The target is Transposase and inactivated derivative, from Bacteria.

Target sequence, possibly a single domain: MIKYHKHIGIDIGKYNFVVGIEGIKDTKEYENTSSGIFEFINDNKDILANSLTVVETTGGYELELLYSLCERGYVVHRADARKVKNFIRSYGNSAKTDKLDAKALGLYGKERADKLEVFKPESKQNIQLFSVSTKTE

Starting nanobody, numbered sequentially along the chain: DVQLVESGGGVVQPGGSLRLSCVASGYISGIISVGWYRQAPGKEREKVAHIFGNGFLNYADSAKGRFTISRDESKNTVYLQMNSLRPEDTAAYYCRAFNISRYASYWGQGTLVTVSS

This is the structural model for those sequences.
């Protein structure tokens, strides 16, 4: 089984995302824009290369970040919120927080690494906004 | 390497409609999303609507129910249909494309929308 040096959790919102990195107490917030994604990836190239990154599905707000990580060869799991919540409850975490946050997503990745699927991006034809000339022969 | 050209702005009365167009050219195969943003004088630029290649759409609360984002893949064009316009919608409107292969956003020069009687 693949073993990761670190586990990263990312809590994605409409305008920003919050990153929690294993072993680092404070989380860090980035804009959910190309510049914020660029800043996040550039700040963390080395740790991303050796980590499992867990990103919660938010119905589309995660997509630019998710695809950017995958395009650069980083290992990402796209997490189902219900499964993460169930994990946190069963893991014996203190009862005060059932809410998903970046630290909880990272812990989920750490404790479930052997069972989590690595996200495999769709083909570029399926995620591209515009038609490409190869289809017009 | 990616060029975006907005059009369709103008002056309309309250309650009117406009359709903005954003035509993309150049290295467009890496574009996976396009958004419309606006900036009124003295205010920060804000997201209005986004469309993704996988079909996902989102709208700012101020746009919901009045604005519709759509695309024509064959014309490399994204539209913003704006209905029931209000004076508060007066702004410069910008098209922004995210190119995943370039790891970059590209912006058009903007098109002005003025809603006044």
């Amino acid at each position: 089984m693949i073993k990761y040096h670190k586990h990263i959790g990312i809590d994605i919102g409409k305008y920003n995302f919050v990153v929690g990195i294993e072993g680092i107490k404070d989380t860090k917030e980035y804009e959910n824009t190309s510049s914020g994604i660029f800043e996040f990836i550039n700040d963390n190239k080395d740790i991303l290369a050796n980590s499992l990154t867990v990103v919660e599905t938010t119905g589309g707000y995660e997509l630019e970040l998710l695809y950017s990580l995958c395009e650069r060869g980083y290992v990402v799991h796209r997490a189902d919120a219900r499964k993460v919540k169930n994990f946190i409850r069963s893991y014996g975490n203190s009862a005060k927080t059932d809410k998903l946050d970046a630290k909880a997503l990272g812990l989920y990745g750490k404790e479930r690494a052997d069972k989590l699927e690595v996200f495999k991006p769709e083909s570029k034809q399926n995620i591209q906004l515009f038609s490409v000339s190869t289809k017009t022969e | 390497d990616v060029q975006l050209v907005e059009s369709g702005g103008g002056v309309v009365q309250p309650g009117g409609s406009l359709r903005l167009s954003c035509v993309a050219s150049g290295y467009i195969s890496g574009i996976i999303s396009v958004g419309w943003y606006r900036q009124a004088p003295g205010k920060e630029r804000e997201k209005v609507a986004h469309i993704f290649g996988n079909g996902f759409l989102n709208y700012a609360d101020s746009a919901k129910g009045r604005f519709t984002i759509s695309r024509d893949e064959s014309k490399n064009t994204v539209y913003l249909q704006m209905n029931s316009l209000r004076p508060e919608d007066t702004a410069a409107y910008y098209c922004r494309a995210f190119n995943i292969s370039r790891y970059a956003s590209y912006w058009g020069q903007g098109t002005l929308v003025t809603v006044s009687s």

All structures and binding outcomes here are computed predictions, not laboratory measurements.

## Trial 1

The binder's I31, in CDR1, packs against target L129 and F130 and shares a backbone hydrogen bond with L129. Changing I to W at position 31 is predicted to destabilize the complex greatly. No reliable pose emerges, perhaps because the indole is too bulky. The starting sequence remains the working design.

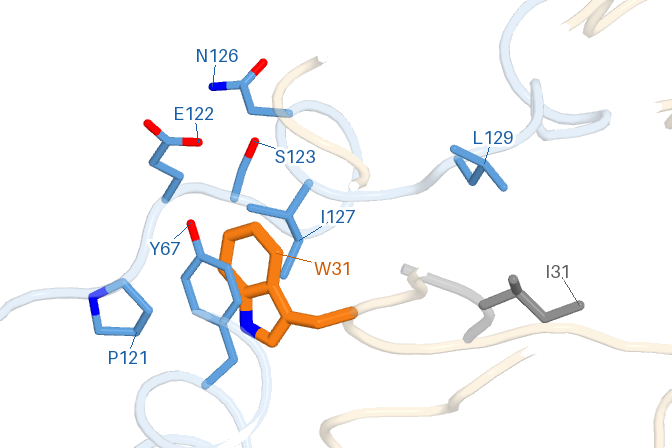
I to W at position 31, overlaid on the earlier pose, with the old side chain gray, the new one orange and target residues including Y67, I127 and L129 blue. Only one of the repeated predictions is pictured each time, with dashes for its possible hydrogen bonds; a bond that most other predictions lack is treated as absent in the text.

## Trial 2

S to E at position 33 replaces a CDR1 serine that hydrogen-bonds to target E64. It seems to hurt predicted binding and is dropped. The variant's placement is uncertain, but two neighboring carboxylates would likely repel.

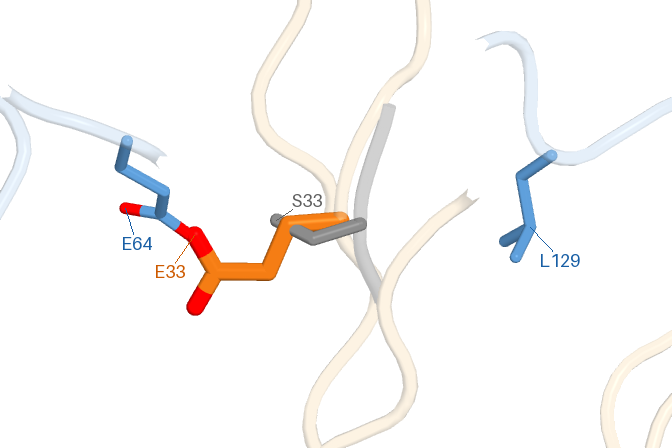
S to E at position 33, overlaid on the earlier pose beside target E64 and L129.

## Trial 3

In CDR3, R102 only grazes target R72. Should R to G at position 102 be adopted, the target is expected to be held far more weakly, so arginine stays. There is no dependable pose, and the old contact does not explain the loss. Glycine may make the loop too flexible.

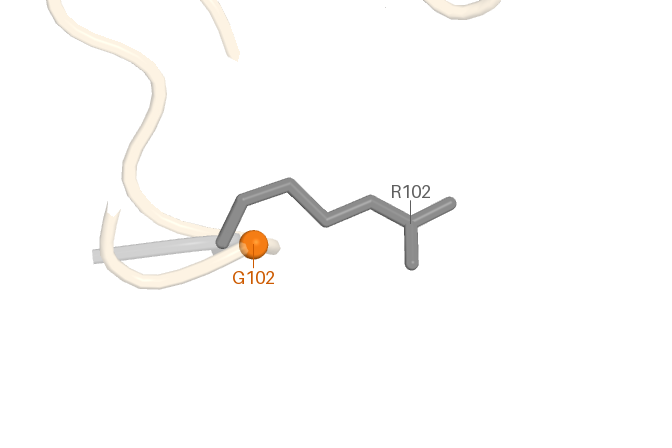
R to G at position 102, overlaid on the earlier pose, with no target residue near enough to draw.

## Trial 4

This trial pairs N to Q at position 58 with I to D at position 100. N58 in CDR2 rests on target Y61, while I100 in CDR3 lies against target Y67, S68 and E71, its backbone bonding to R72. The resulting binder is predicted to grip far less firmly than the working design and is discarded. Its pose is unresolved. Burying an acid near E71 could be costly, but either substitution may be responsible.

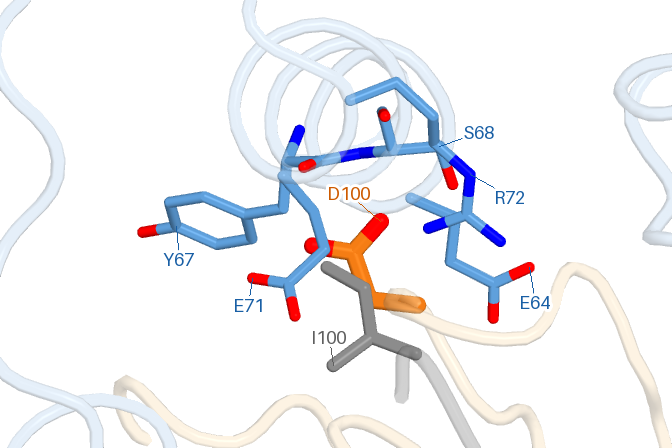
I to D at position 100, overlaid on the earlier pose near target Y67, S68, E71 and R72.

## Trial 5

S to T at position 33 adds a methyl group to the serine that bonds with target E64. The substitution severely compromises predicted affinity and is not kept. No trustworthy pose results. Since threonine retains a hydroxyl and glutamate also fares poorly, the site may have room only for a very small side chain.

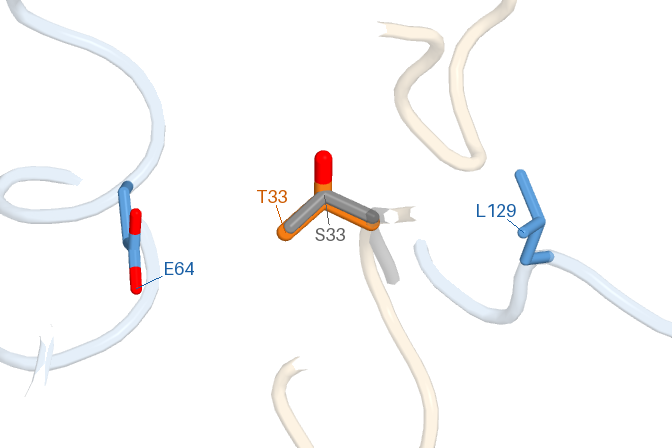
S to T at position 33, with target E64 and L129.

## Trial 6

F52 in CDR2 sits against target L63 and E64. Introduce F to H at position 52 and what you get is a steep decline in predicted binding, so phenylalanine stays. The variant cannot be placed reliably. A smaller, more polar ring probably covers L63 less well.

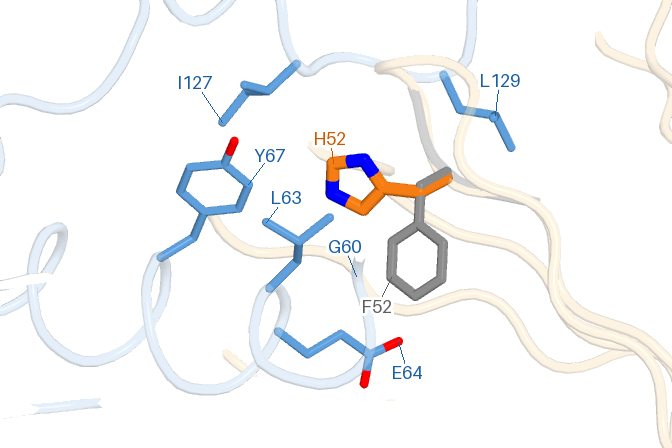
F to H at position 52, overlaid on the earlier pose near target L63, E64 and Y67.

## Trial 7

CDR3 receives S to K at position 101 and S to D at position 105. S101 scarcely reaches target E71, and S105 hydrogen-bonds to target S34. The modelled outcome is a much more stable complex, and this variant becomes the working design.

K101 forms a salt bridge with E71, although it also approaches the like charge of target K124. D105 nestles against S34, hydrogen-bonding to both its side chain and its backbone. Charge pairing and the carboxylate's ability to accept hydrogen bonds may both help, but their contributions cannot be separated.

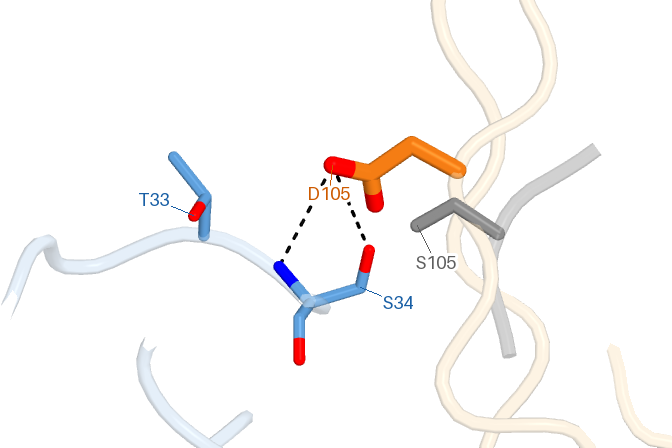
S to D at position 105, with target T33 and S34.

## Trial 8

CDR2 receives G to D at position 53 and N to L at position 54. G53 skims target N126 through L129, while N54 hydrogen-bonds to target Y67 and, backbone to backbone, to N126. The pair seems to hurt predicted binding badly and is dropped. Without a credible pose, crowding by the aspartate is only one possible cause.

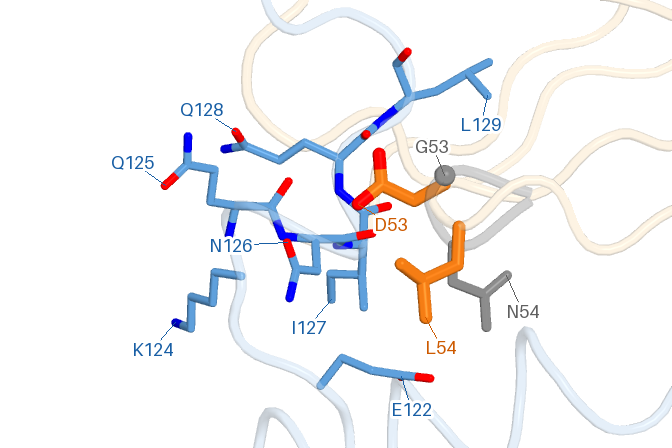
G to D at position 53 and N to L at position 54, overlaid on the earlier pose near target N126 through L129.

## Trial 9

I to W at position 31 is combined with F to R at position 98. I31 contacts target L129 and F130, and F98 in CDR3 contacts target S34, I37 and E64. With both adopted, the target is expected to be held far more weakly, so neither is kept. The pose is uncertain. Tryptophan alone is already damaging in trial 1, which leaves arginine's effect unknown.

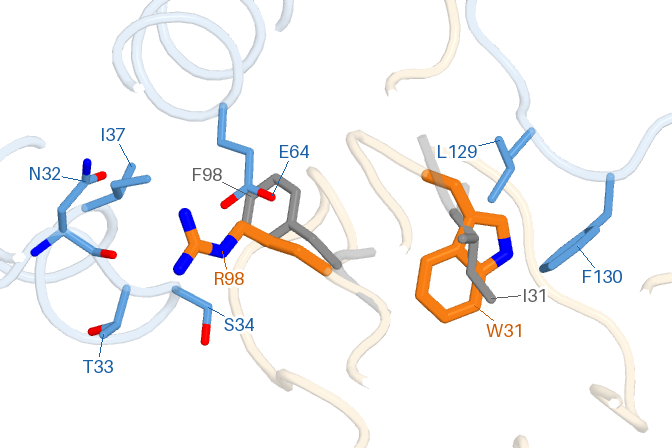
I to W at position 31 and F to R at position 98, overlaid on the earlier pose near target S34, I37, E64, L129 and F130.

## Trial 10

N to G at position 54 removes the side chain that bonds to target Y67. It yields a binder predicted to grip about as firmly as the working design, which keeps N54. The backbone bond to target N126 survives, while the Y67 bond disappears. Binder F52 also loses contact with target E64, and binder K101 no longer sits near target K124. The asparagine side chain may be dispensable, or these shifts may cancel.

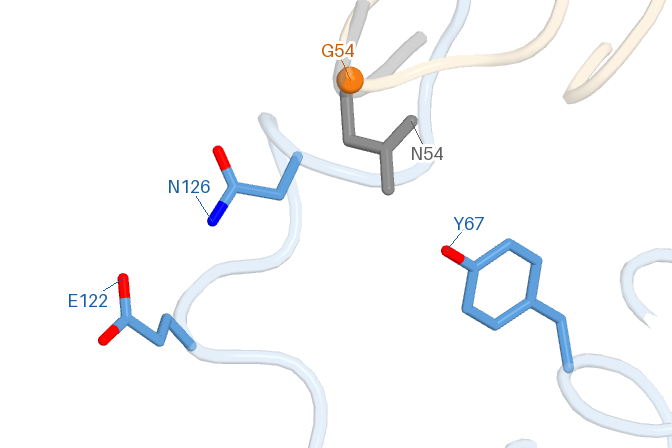
N to G at position 54, with target Y67, E122 and N126.

## Trial 11

The substitutions are I to D at position 32 and F to L at position 56. I32 in CDR1 touches target Y67 and I127, and F56 in CDR2 covers target G59, G60 and L63. Together they sharply compromise computed affinity and are set aside. No convincing pose is found. A charge among nonpolar neighbors, the loss of a flat ring over the glycines, or both could be to blame.

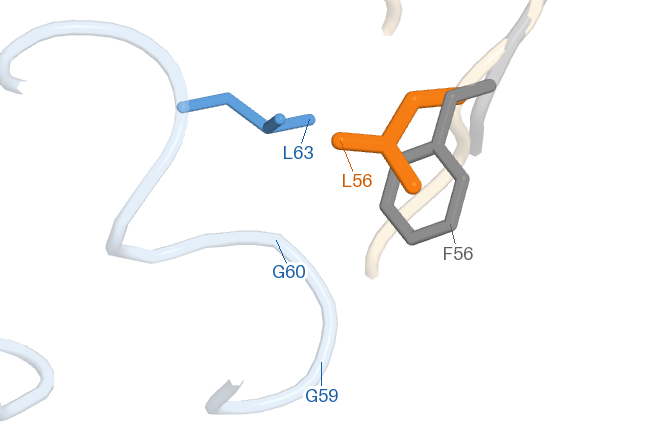
F to L at position 56, overlaid on the earlier pose beside target G59, G60 and L63.

## Trial 12

Y103 in CDR3 lies against target I37, F38, I41 and R72, hydrogen-bonding to R72 and, through its backbone, to S34. Introduce Y to L at position 103 and predicted binding improves, so leucine joins the working design. L103 still meets I37, F38 and R72, but gives up the I41 contact and the hydrogen bonds. The contacts alone do not explain the gain, though leucine may fit this largely nonpolar patch more comfortably.

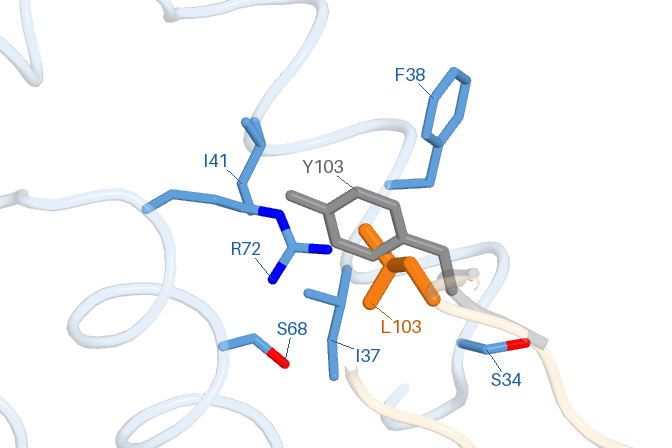
Y to L at position 103, with target I37, F38, I41 and R72.

## Trial 13

I to A at position 31 shortens the side chain against target L129 and F130, while D to L at position 105 removes the carboxylate bonded to target S34. The predicted outcome is a strongly destabilized complex, and neither substitution is carried forward. The pose is unclear, and lost nonpolar packing and lost hydrogen bonds are both plausible causes.

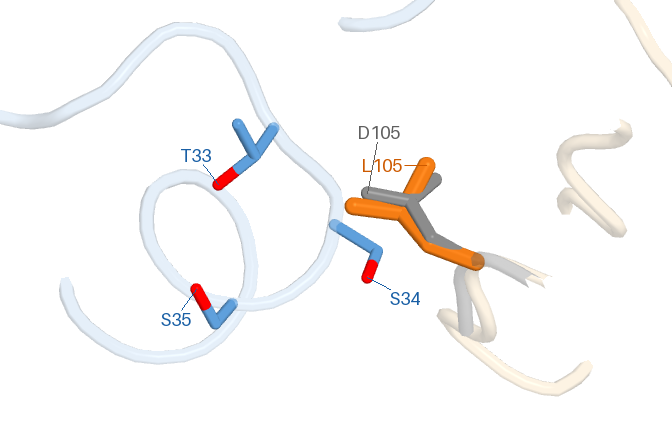
D to L at position 105, overlaid on the earlier pose beside target T33, S34 and S35.

## Trial 14

G to N at position 53 adds a side chain where the binder brushes target N126 through L129. It seems to hurt modelled binding, so glycine stays. N53 meets target Y67 and I127 and bonds to the I127 backbone. However, binder I32 loses its contact with I127, and binder S29 and K47 lose backbone bonds to target Q128 and Y15, respectively. The added bulk probably nudges the binder out of position.

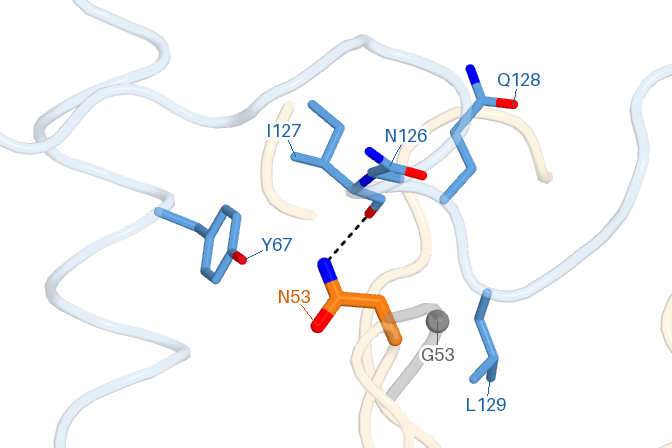
G to N at position 53, with target Y67 and N126 through L129.

## Trial 15

Binder L103 rests against target I37, F38 and R72. Should L to R at position 103 be adopted, the predicted hold on the target becomes far weaker, so leucine remains. No reliable pose is available, but a positive charge likely suits neither the nonpolar patch nor the neighboring R72.

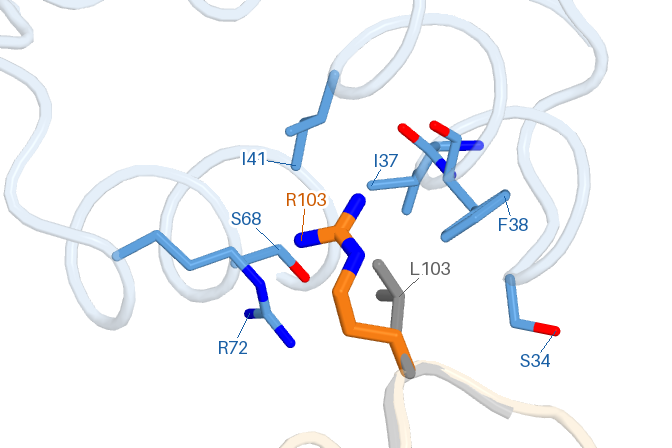
L to R at position 103, overlaid on the earlier pose near target I37, F38 and R72.

## Trial 16

V34 in CDR1 touches target L129. V to I at position 34 yields a binder expected to grip about as firmly as the working design, which keeps valine. I34 reaches target F130 as well as L129, and binder E73 gains a bond to the target S131 backbone, but binder I31 loses contact with F130. The extra carbon seems mainly to redistribute packing.

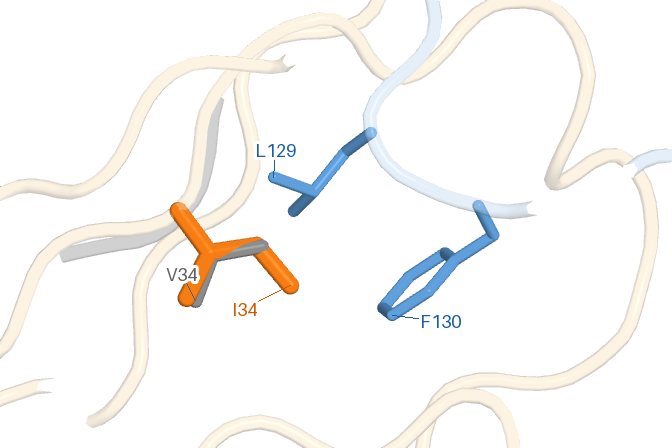
V to I at position 34, with target L129 and F130.

## Trial 17

G to S at position 53 accompanies A to L at position 104. G53 lightly touches target N126 through L129, and A104 in CDR3 grazes target S34. The substitutions compromise predicted affinity and are not kept.

S53 bonds to the N126 backbone and presses against I127 through L129, while L104 still hardly meets S34. Binder K101 gains a backbone bond to target R72, but binder S29 and K47 lose theirs to target Q128 and Y15, and K47 stops packing against target K14. The resemblance to trial 14 suggests crowding at position 53, though L104 may contribute.

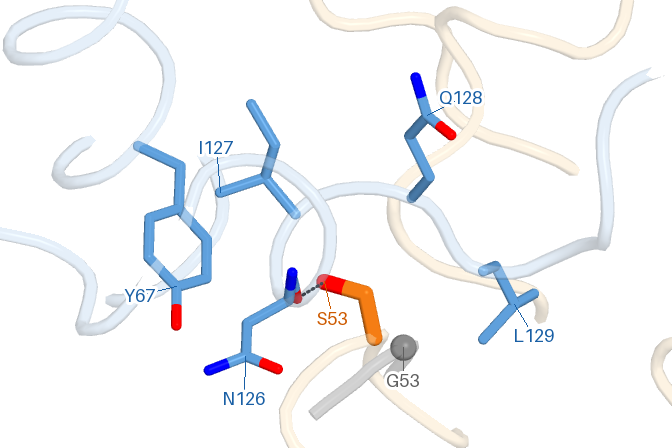
G to S at position 53, with target Y67 and N126 through L129.

## What the target wants

The best design comes from trial 12 and is predicted to bind far better than the start. It carries S to K at position 101, Y to L at position 103 and S to D at position 105.

Final sequence: DVQLVESGGGVVQPGGSLRLSCVASGYISGIISVGWYRQAPGKEREKVAHIFGNGFLNYADSAKGRFTISRDESKNTVYLQMNSLRPEDTAAYYCRAFNIKRLADYWGQGTLVTVSS

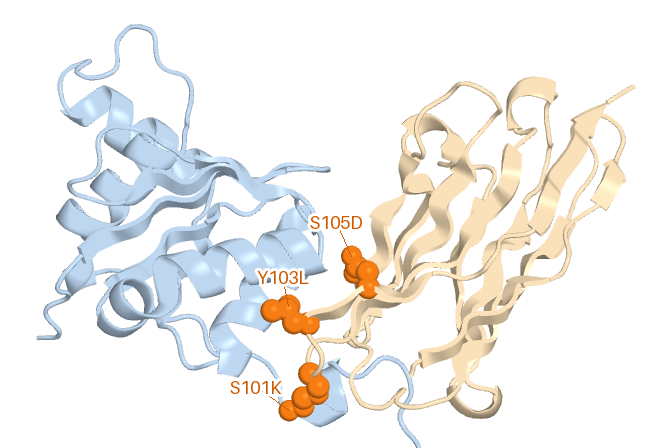
The final complex, with the target pale blue, the binder pale orange and the side chains that differ from the start as orange spheres.

The predictions favor nonpolar side chains around target L129 and F130, including I at binder position 31 and V or I at 34. They also favor keeping F52 against target L63 and E64, and a small S33 bonded to E64, which also forms a salt bridge with binder R96. Binder I32, F56, F98 and I100 supply further packing, although each is changed only alongside another substitution.

In CDR3, the predictions prefer leucine at 103 against target I37 and F38, and the combination of K101 facing target E71 with D105 bonded to target S34. Position 53 does best as glycine, while 54 accepts asparagine or glycine.

The predictions argue against a bulky ring at 31, larger side chains at 33 or 53, histidine at 52, glycine at 102 and a positive charge at 103.